The target is a YbaB/EbfC family nucleoid-associated protein from Nonomuraea africana. The site lies mostly on two of its helices, which mix hydrophobic and charged side chains, and takes in a short loop nearby.

Target sequence: MFDFDPAGMGPEALERIGRRAEDSMRALAAAMENLTELSGEGEAAEGRVRAVVESDGTLRELRFDPRAMRLGSEELAQAATEAVRLAQRAVRERVEESVRGLAALPDDLEAAGRQLDEVREVFSAALAARRR

The binder is a nanobody, numbered sequentially along its chain, and it starts as: QVQLVESGGGLVQAGGSLRLSCAASESISRAFFIGWFRQAPGPEREFVATILVMLDRTYYRNSVKGRFTISRDNAKNTVYLQMNNMKPEDTAVYYCAALAKKSPGSSKYEFYWGQGTQVTVSS

Here is the predicted structure of the unmutated complex.
């Protein structure tokens, strides 16, 4: 939350506002990078087949419990496919959930940018007044 | 290694339109984010628009919503920024940026930037 008070502005307050706007841009980039580290898990055949996928849906790991070997080849293939699909759905849902906060970030960045522009305008006017 | 090359910049009158292109050396369908930032003289780079590739969703800086449209053509490995009703404050160097893996075997995403293309809006 940015707290702007142009009426109370001194040099230190102006610098602090600039730093907060820059920090907000850095926070957006960091949040975008953090989304890439999410993963998803899926299970099938009563937990005997497990899949983990990366944030982009790429398969990271597929594990079979020894008890999964009792399944026929077709059943095992179906369980593996299901586990992967569930993992991919899970990571998609996690990414979507996290992006809801990021969907607000462009508006937050715009508000910060507008406040900074308003501060720049006040500063420019103050400088012009001092030159008189 | 992801390489990004912008084109389509130039001089335009206020109220006019311009379309930027960004050609990628790697499949853009494998990027996590791909989009546009800009830098006016002096200040830091600011976000303009991006595609979250996994969800095929777009996000815009509020000041450009309704005027700018980001899109992509996966077959051409190209991202576009259609800029309509341009204003003098849109004057900046526009950078294509992608959050992507360095190589297919990499587990880590990094930001990659193009060289930039100048857009100037005259009043």
């Amino acid at each position: 939350m940015f707290d702007f008070d142009p009426a109370g502005m001194g040099p230190e307050a102006l610098e602090r506002i600039g730093r907060r706007a820059e920090d907000s841009m850095r926070a957006l980039a960091a949040a975008m990078e953090n989304l890439t580290e999410l993963s998803g898990e899926g299970e099938a055949a009563e937990g005997r087949v497990r899949a983990v996928v990366e944030s982009d849906g790429t398969l990271r790991e597929l594990r079979f419990d020894p008890r999964a070997m009792r399944l026929g080849s077709e059943e095992l293939a179906q369980a593996a496919t299901e586990a992967v699909r569930l993992a991919q759905r899970a990571v998609r849902e996690r990414v979507e959930e996290s992006v809801r906060g990021l969907a607000a970030l462009p508006d937050d960045l715009e508000a910060a940018g507008r406040q900074l522009d308003e501060v720049r305008e006040v500063f420019s006017a103050a400088l012009a007044a001092r030159r008189r | 290694q992801v390489q990004l090359v912008e084109s389509g910049g130039g001089l335009v009158q206020a109220g006019g339109s311009l379309r930027l292109s960004c050609a990628a050396s790697e499949s853009i369908s494998r990027a996590f984010f791909i989009g546009w930032f800009r830098q006016a003289p002096g200040p830091e780079r600011e976000f303009v628009a991006t595609i979250l590739v996994m969800l095929d969703r777009t996000y815009y800086r509020n000041s450009v919503k309704g005027r700018f449209t980001i899109s992509r053509d996966n077959a051409k490995n190209t991202v576009y920024l259609q800029m309509n009703n341009m204003k003098p404050e849109d004057t900046a160097v526009y950078y294509c940026a992608a959050l992507a893996k360095k190589s297919p075997g990499s587990s880590k995403y990094e930001f990659y930037w193009g060289q930039g293309t100048q857009v100037t809006v005259s009043s």

All structures and outcomes here are computed, so any statement about binding is a prediction from a modeled interface, not a measurement. Each variant mutates the parent sequence, the best design so far, and is compared with it.

## Variant 1: positions 57 and 59

CDR2 takes two mutations, arginine 57 to leucine and tyrosine 59 to isoleucine. Arg57 forms a salt bridge with the target's Glu96, while Tyr59 rests against its Val99 and Ala103.

This variant is expected to be a much weaker binder, and the model cannot place it reliably. Losing a charge pair and an aromatic surface probably costs too much, though their effects cannot be separated here.

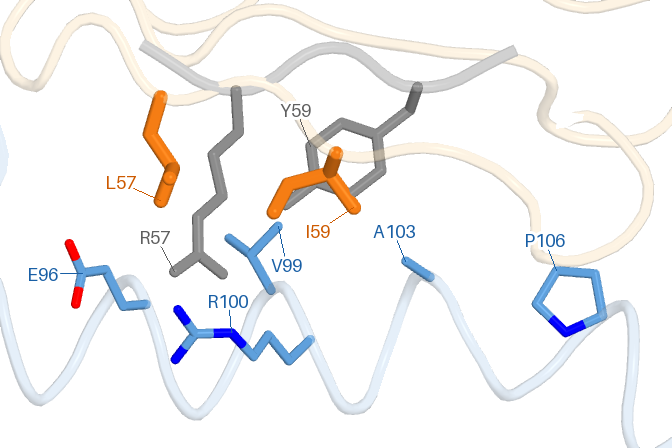
Arg57 to leucine and Tyr59 to isoleucine near Glu96, Val99 and Ala103, with old side chains gray, new ones orange and target residues blue. The close-ups each come from a single predicted structure, whose polar contacts are dashed; the text counts only contacts that most of the models share.

## Variant 2: position 111

In CDR3, phenylalanine 111 goes to tryptophan. The phenyl ring lies against Ala29, Met32 and Glu33 on a target helix.

The prediction puts this variant far ahead, and it becomes the parent sequence. In a shifted pose, Trp111 leaves Ala29, still touches Met32 and Glu33, and hydrogen bonds to Glu33. Tryptophan likely suits this spot because it can cover a methionine while offering its ring NH to the neighboring acid.

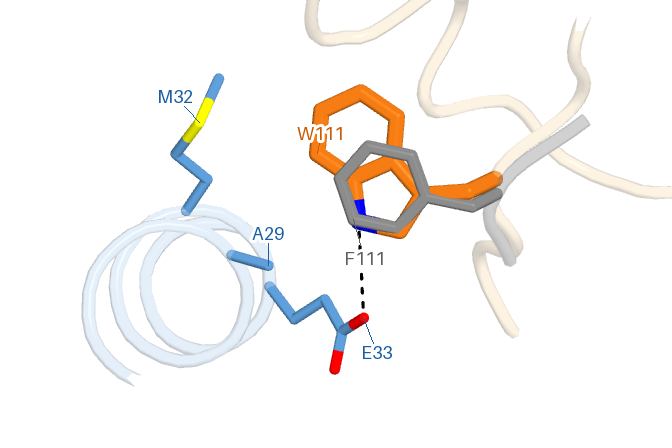
Phe111 to tryptophan, with the target's Ala29, Met32 and Glu33.

## Variant 3: positions 32 and 101

Here phenylalanine 32 goes to serine in CDR1, and lysine 101 to methionine in CDR3. Phe32 contacts the target's Leu35, Thr36 and Ser55, and Lys101 only grazes its Asp56.

By the model, the variant is far less likely to bind, with no dependable pose. Serine cannot fill the ring's space and methionine has no charge to offer the aspartate, so either could be responsible.

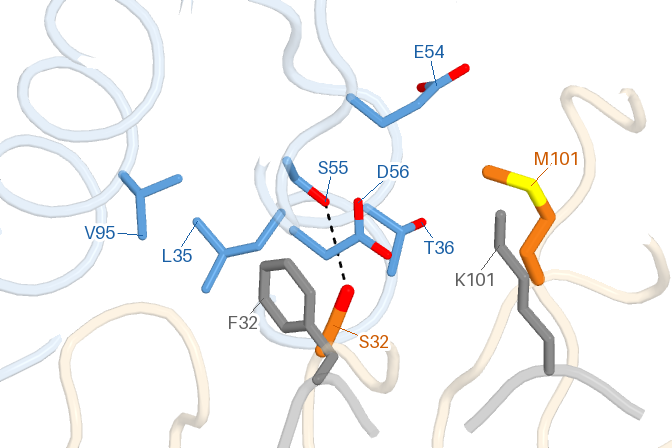
Phe32 to serine and Lys101 to methionine, near the target's Leu35, Thr36, Ser55 and Asp56.

## Variant 4: position 55

Changing leucine 55 to isoleucine moves a branch point in a CDR2 side chain that leans on the target's Arg92 and Glu96.

The result is expected to be a weaker binder. Ile55 touches the same residues, so the contacts do not explain the drop. Branching next to the backbone may fit this loop less comfortably.

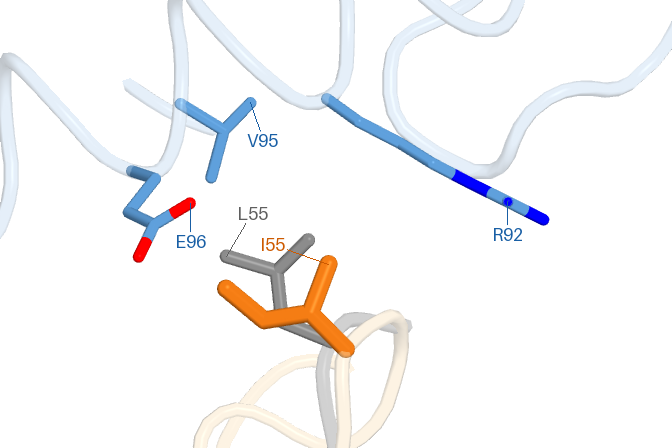
Leu55 to isoleucine, beside the target's Arg92, Val95 and Glu96.

## Variant 5: positions 54 and 109

This variant pairs methionine 54 to asparagine in CDR2 with tyrosine 109 to asparagine in CDR3. Met54 sits against the target's Ser55, Arg92 and Val95, while Tyr109 touches Thr36 and hydrogen bonds to Asp56.

It comes out about level in the prediction, and the parent sequence stays. Asn54 hydrogen bonds to the Asp56 backbone, and Asn109 just brushes Thr36 and Ser55. As the pose moves, the nanobody's Phe33 trades the target's Met32 for Leu102. Gains and losses seem to cancel.

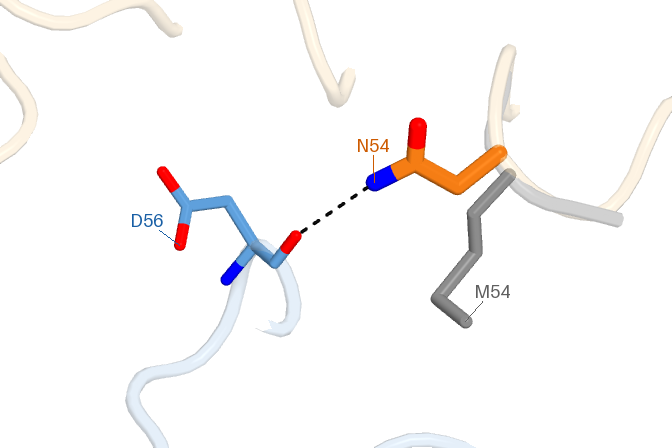
Met54 to asparagine near the target's Asp56, with the old binder laid onto the new pose.

## Variant 6: position 111

Next comes tryptophan 111 to lysine, replacing the ring that covers the target's Met32 and hydrogen bonds to Glu33.

The variant falls far behind in the prediction and has no convincing docked position. Lysine could in principle pair with Glu33, but charge apparently cannot replace the broad surface of phenylalanine or tryptophan.

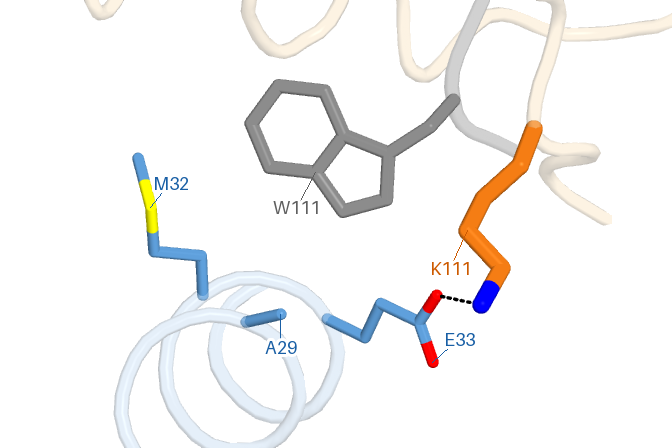
Trp111 to lysine, with the target's Ala29, Met32 and Glu33.

## Variant 7: position 55

Mutating leucine 55 to phenylalanine puts a ring where CDR2 meets the target's Arg92 and Glu96.

A much weaker binder is expected. Phe55 keeps Arg92 but loses Glu96. The nanobody's Met54 also lets go of Arg92 and Val95, and its Leu99 of Thr36. The bulkier ring probably disturbs its neighbors' fit.

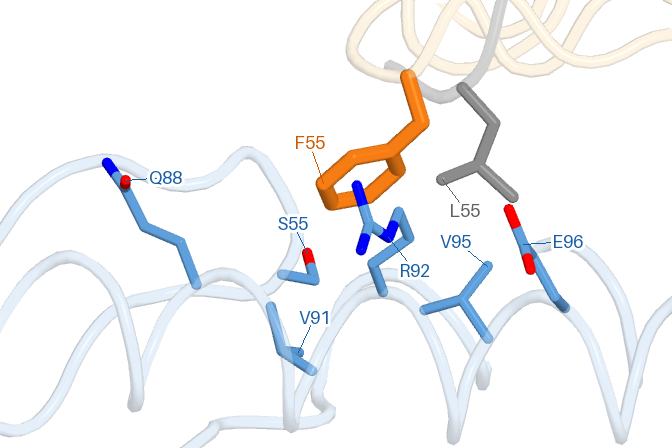
Leu55 to phenylalanine, near the target's Arg92, Val95 and Glu96.

## Variant 8: positions 54 and 109

The mutations are methionine 54 to leucine and tyrosine 109 to lysine. Met54 contacts the target's Ser55, Arg92 and Val95; Tyr109 contacts Thr36 and hydrogen bonds to Asp56.

This variant is more likely to bind, by the model, and both mutations enter the parent sequence. In an adjusted pose, Leu54 keeps methionine's partners and adds a backbone hydrogen bond to Arg92. Lys109 lies along Thr36, hydrogen bonds to its backbone and forms a salt bridge with Glu37. Retained packing plus a new charge pair plausibly explains the gain, but neither mutation can take the credit alone.

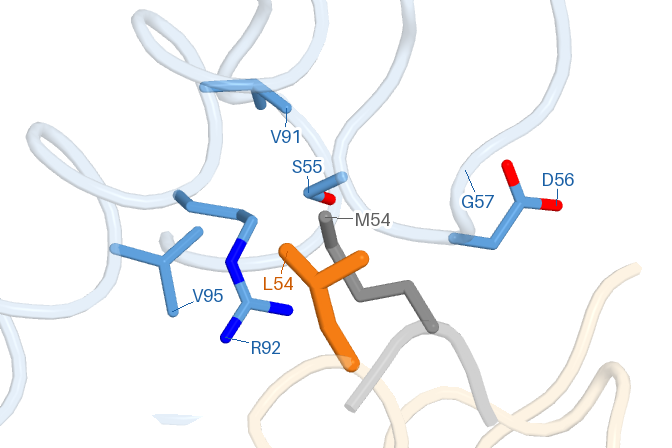
Met54 to leucine, with the target's Ser55, Arg92 and Val95.

## Variant 9: position 31

In CDR1, alanine 31 goes to proline, at a position with no lasting target contact.

The prediction barely moves, so the mutation is not kept. Pro31 also stays clear of the target, and the loop seems to tolerate its rigidity.

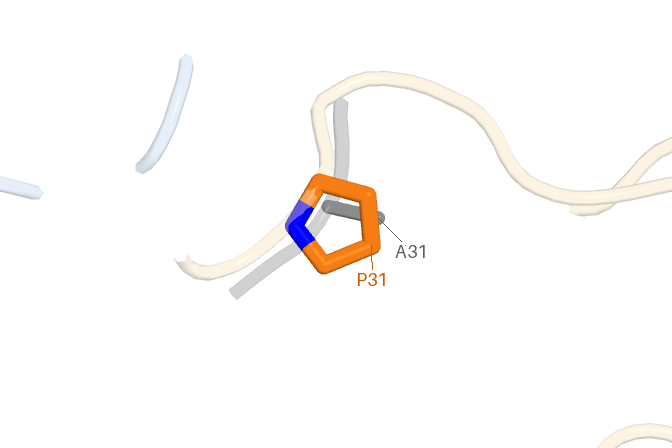
Ala31 to proline, with no target residue close enough to draw.

## Variant 10: position 107

The mutation serine 107 to threonine adds a methyl group to a CDR3 residue that sits off the interface.

Predicted binding is about the same, leaving the parent sequence unchanged. Thr107 finds no partner. The nanobody's Asn62 and Ser63 gain hydrogen bonds to the target's Glu110, with no evident benefit.

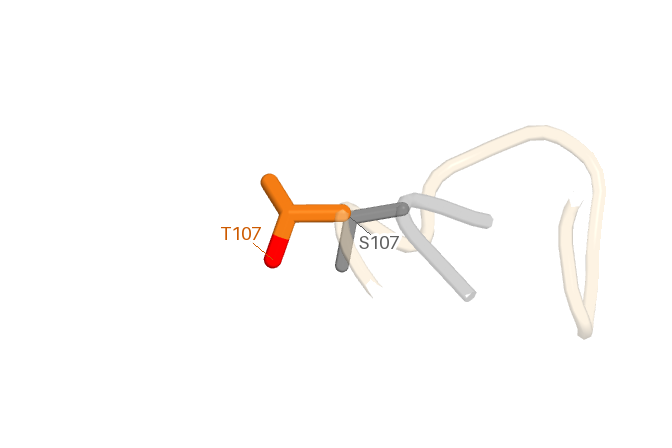
Ser107 to threonine, with no target residue in drawing range.

## Variant 11: position 108

Changing lysine 108 to glutamate reverses a CDR3 charge that has no steady partner on the target.

The model rates the variant roughly even, and it is set aside. Glu108 is unpaired too, which suggests charge matters little here.

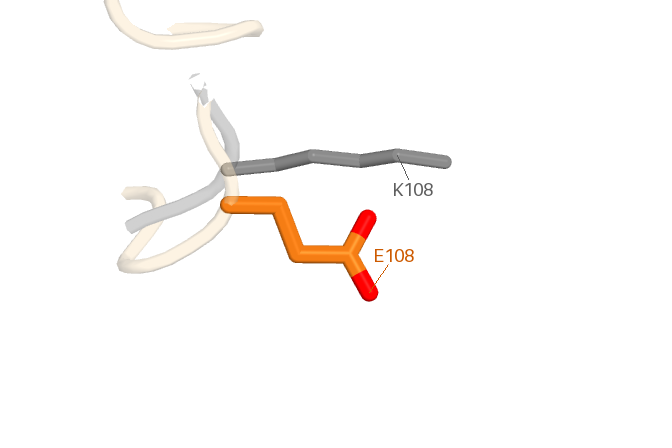
Lys108 to glutamate, with no target residue near enough to show.

## Variant 12: positions 52 and 109

This variant combines leucine 52 to histidine in CDR2 with lysine 109 to valine. Leu52 touches the target's Val95, and Lys109 engages Thr36 and Glu37.

It is far less likely to bind, by the model. The pose changes, His52 meets Val95 and Val99, and the nanobody's Leu54 loses Val95. Val109 still touches Thr36, without the hydrogen bond or salt bridge. The cause could be those lost bonds, a polar ring among valines, or both.

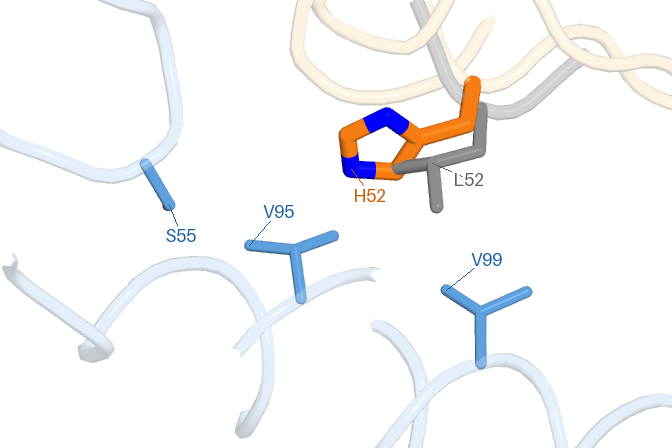
Leu52 to histidine, near the target's Ser55, Val95 and Val99.

## Variant 13: position 58

In CDR2, threonine 58 goes to alanine. The threonine has no regular contact with the target.

Neither sequence comes out clearly ahead in the prediction, so the parent stays. The pose moves, but Ala58 remains uninvolved, suggesting that the hydroxyl is dispensable.

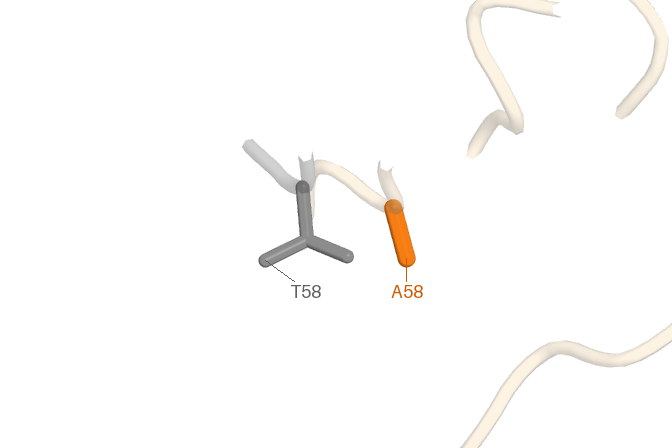
Thr58 to alanine, with no target residue close enough to draw.

## Variant 14: position 57

Now arginine 57 to leucine is tried alone, on the side chain that forms a salt bridge with the target's Glu96.

The variant comes out behind in the prediction. The pose shifts and Leu57 makes no lasting contact. This supports a real role for the salt bridge, and its loss probably contributed in variant 1 too.

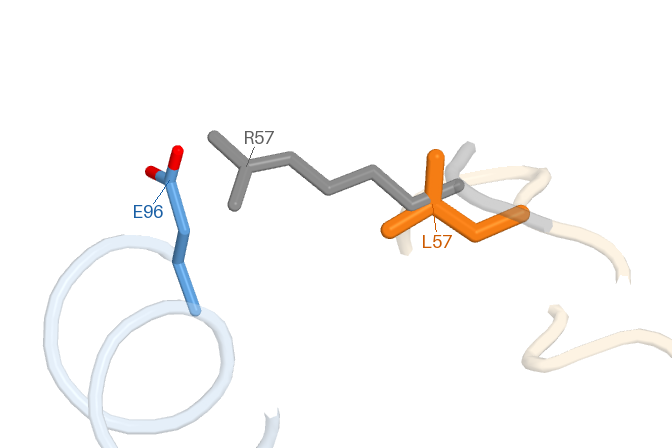
Arg57 to leucine, beside the target's Glu96.

## Variant 15: position 102

With lysine 102 to valine, CDR3 gives up a charge that does not steadily touch the target.

Binding is expected to be essentially unchanged, and the mutation is dropped. Despite a shift in pose, Val102 stays off the interface, which likely explains the indifference.

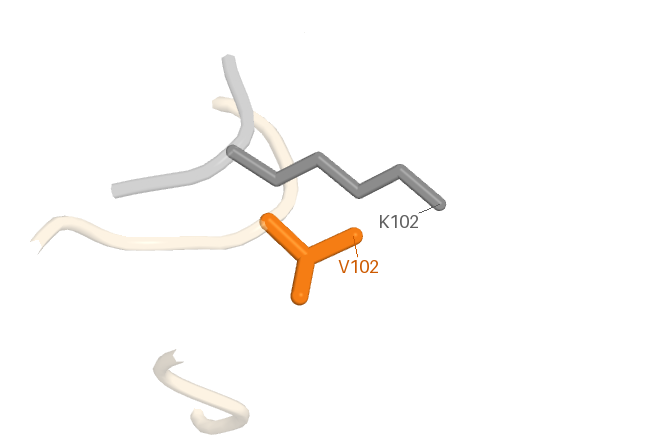
Lys102 to valine, with no target residue in drawing range.

## Variant 16: positions 32 and 55

Here phenylalanine 32 goes to arginine and leucine 55 to valine. Phe32 rests on the target's Thr36, Ser55 and Asp56, and Leu55 on its Arg92, Val95 and Glu96.

The variant is expected to be a far weaker binder, and no trustworthy pose emerges. Arginine may fit the ring's space poorly despite the nearby acids, and valine is shorter than leucine and branched like isoleucine. Either could do the damage.

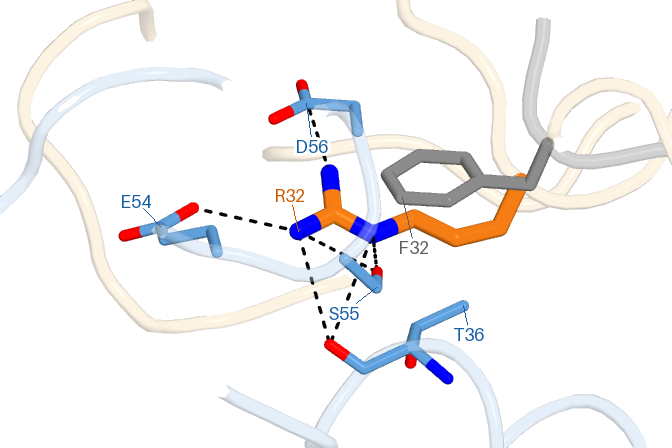
Phe32 to arginine, near the target's Thr36, Glu54, Ser55 and Asp56.

## What the target wants

The best design is variant 8, carrying Trp111, Leu54 and Lys109. It comes out far ahead of the start in the prediction, although its modeled interface is only moderately confident.

Final sequence: QVQLVESGGGLVQAGGSLRLSCAASESISRAFFIGWFRQAPGPEREFVATILVLLDRTYYRNSVKGRFTISRDNAKNTVYLQMNNMKPEDTAVYYCAALAKKSPGSSKKEWYWGQGTQVTVSS

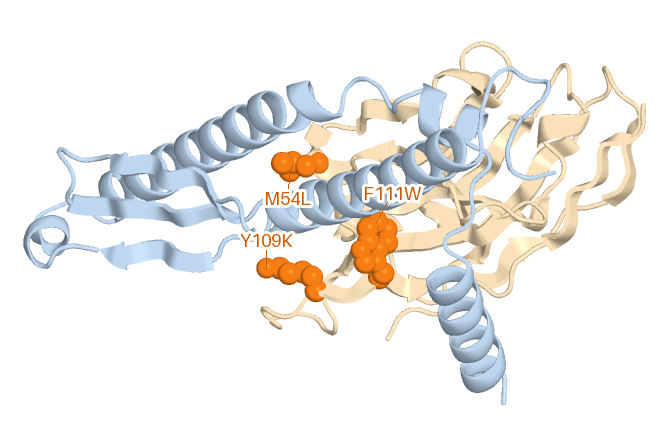
The final complex, with the target pale blue, the binder pale orange and side chains that differ from the start as orange spheres.

The predictions favor hydrophobic cover for the helices. Nanobody position 111 wants an aromatic ring over the target's Met32, preferably tryptophan, which also hydrogen bonds to Glu33. Leucines at 52, 54 and 55 gather around the target's Val95. Leu55 looks especially shape-sensitive, while position 54 tolerates asparagine in one paired change. Phe32 and Tyr59 seem worth keeping, though each is only tested alongside another mutation.

Positive charges are favored where they meet a target acid: Arg57 with Glu96 and, on less direct evidence, Lys109 with Glu37 and Lys101 with Glu54 and Asp56. The predictions argue against lysine at 111, bulkier or beta-branched residues at 55, and removing the charge at 57. The mutations tried at 31, 58, 102, 107 and 108, all off the interface, make little predicted difference.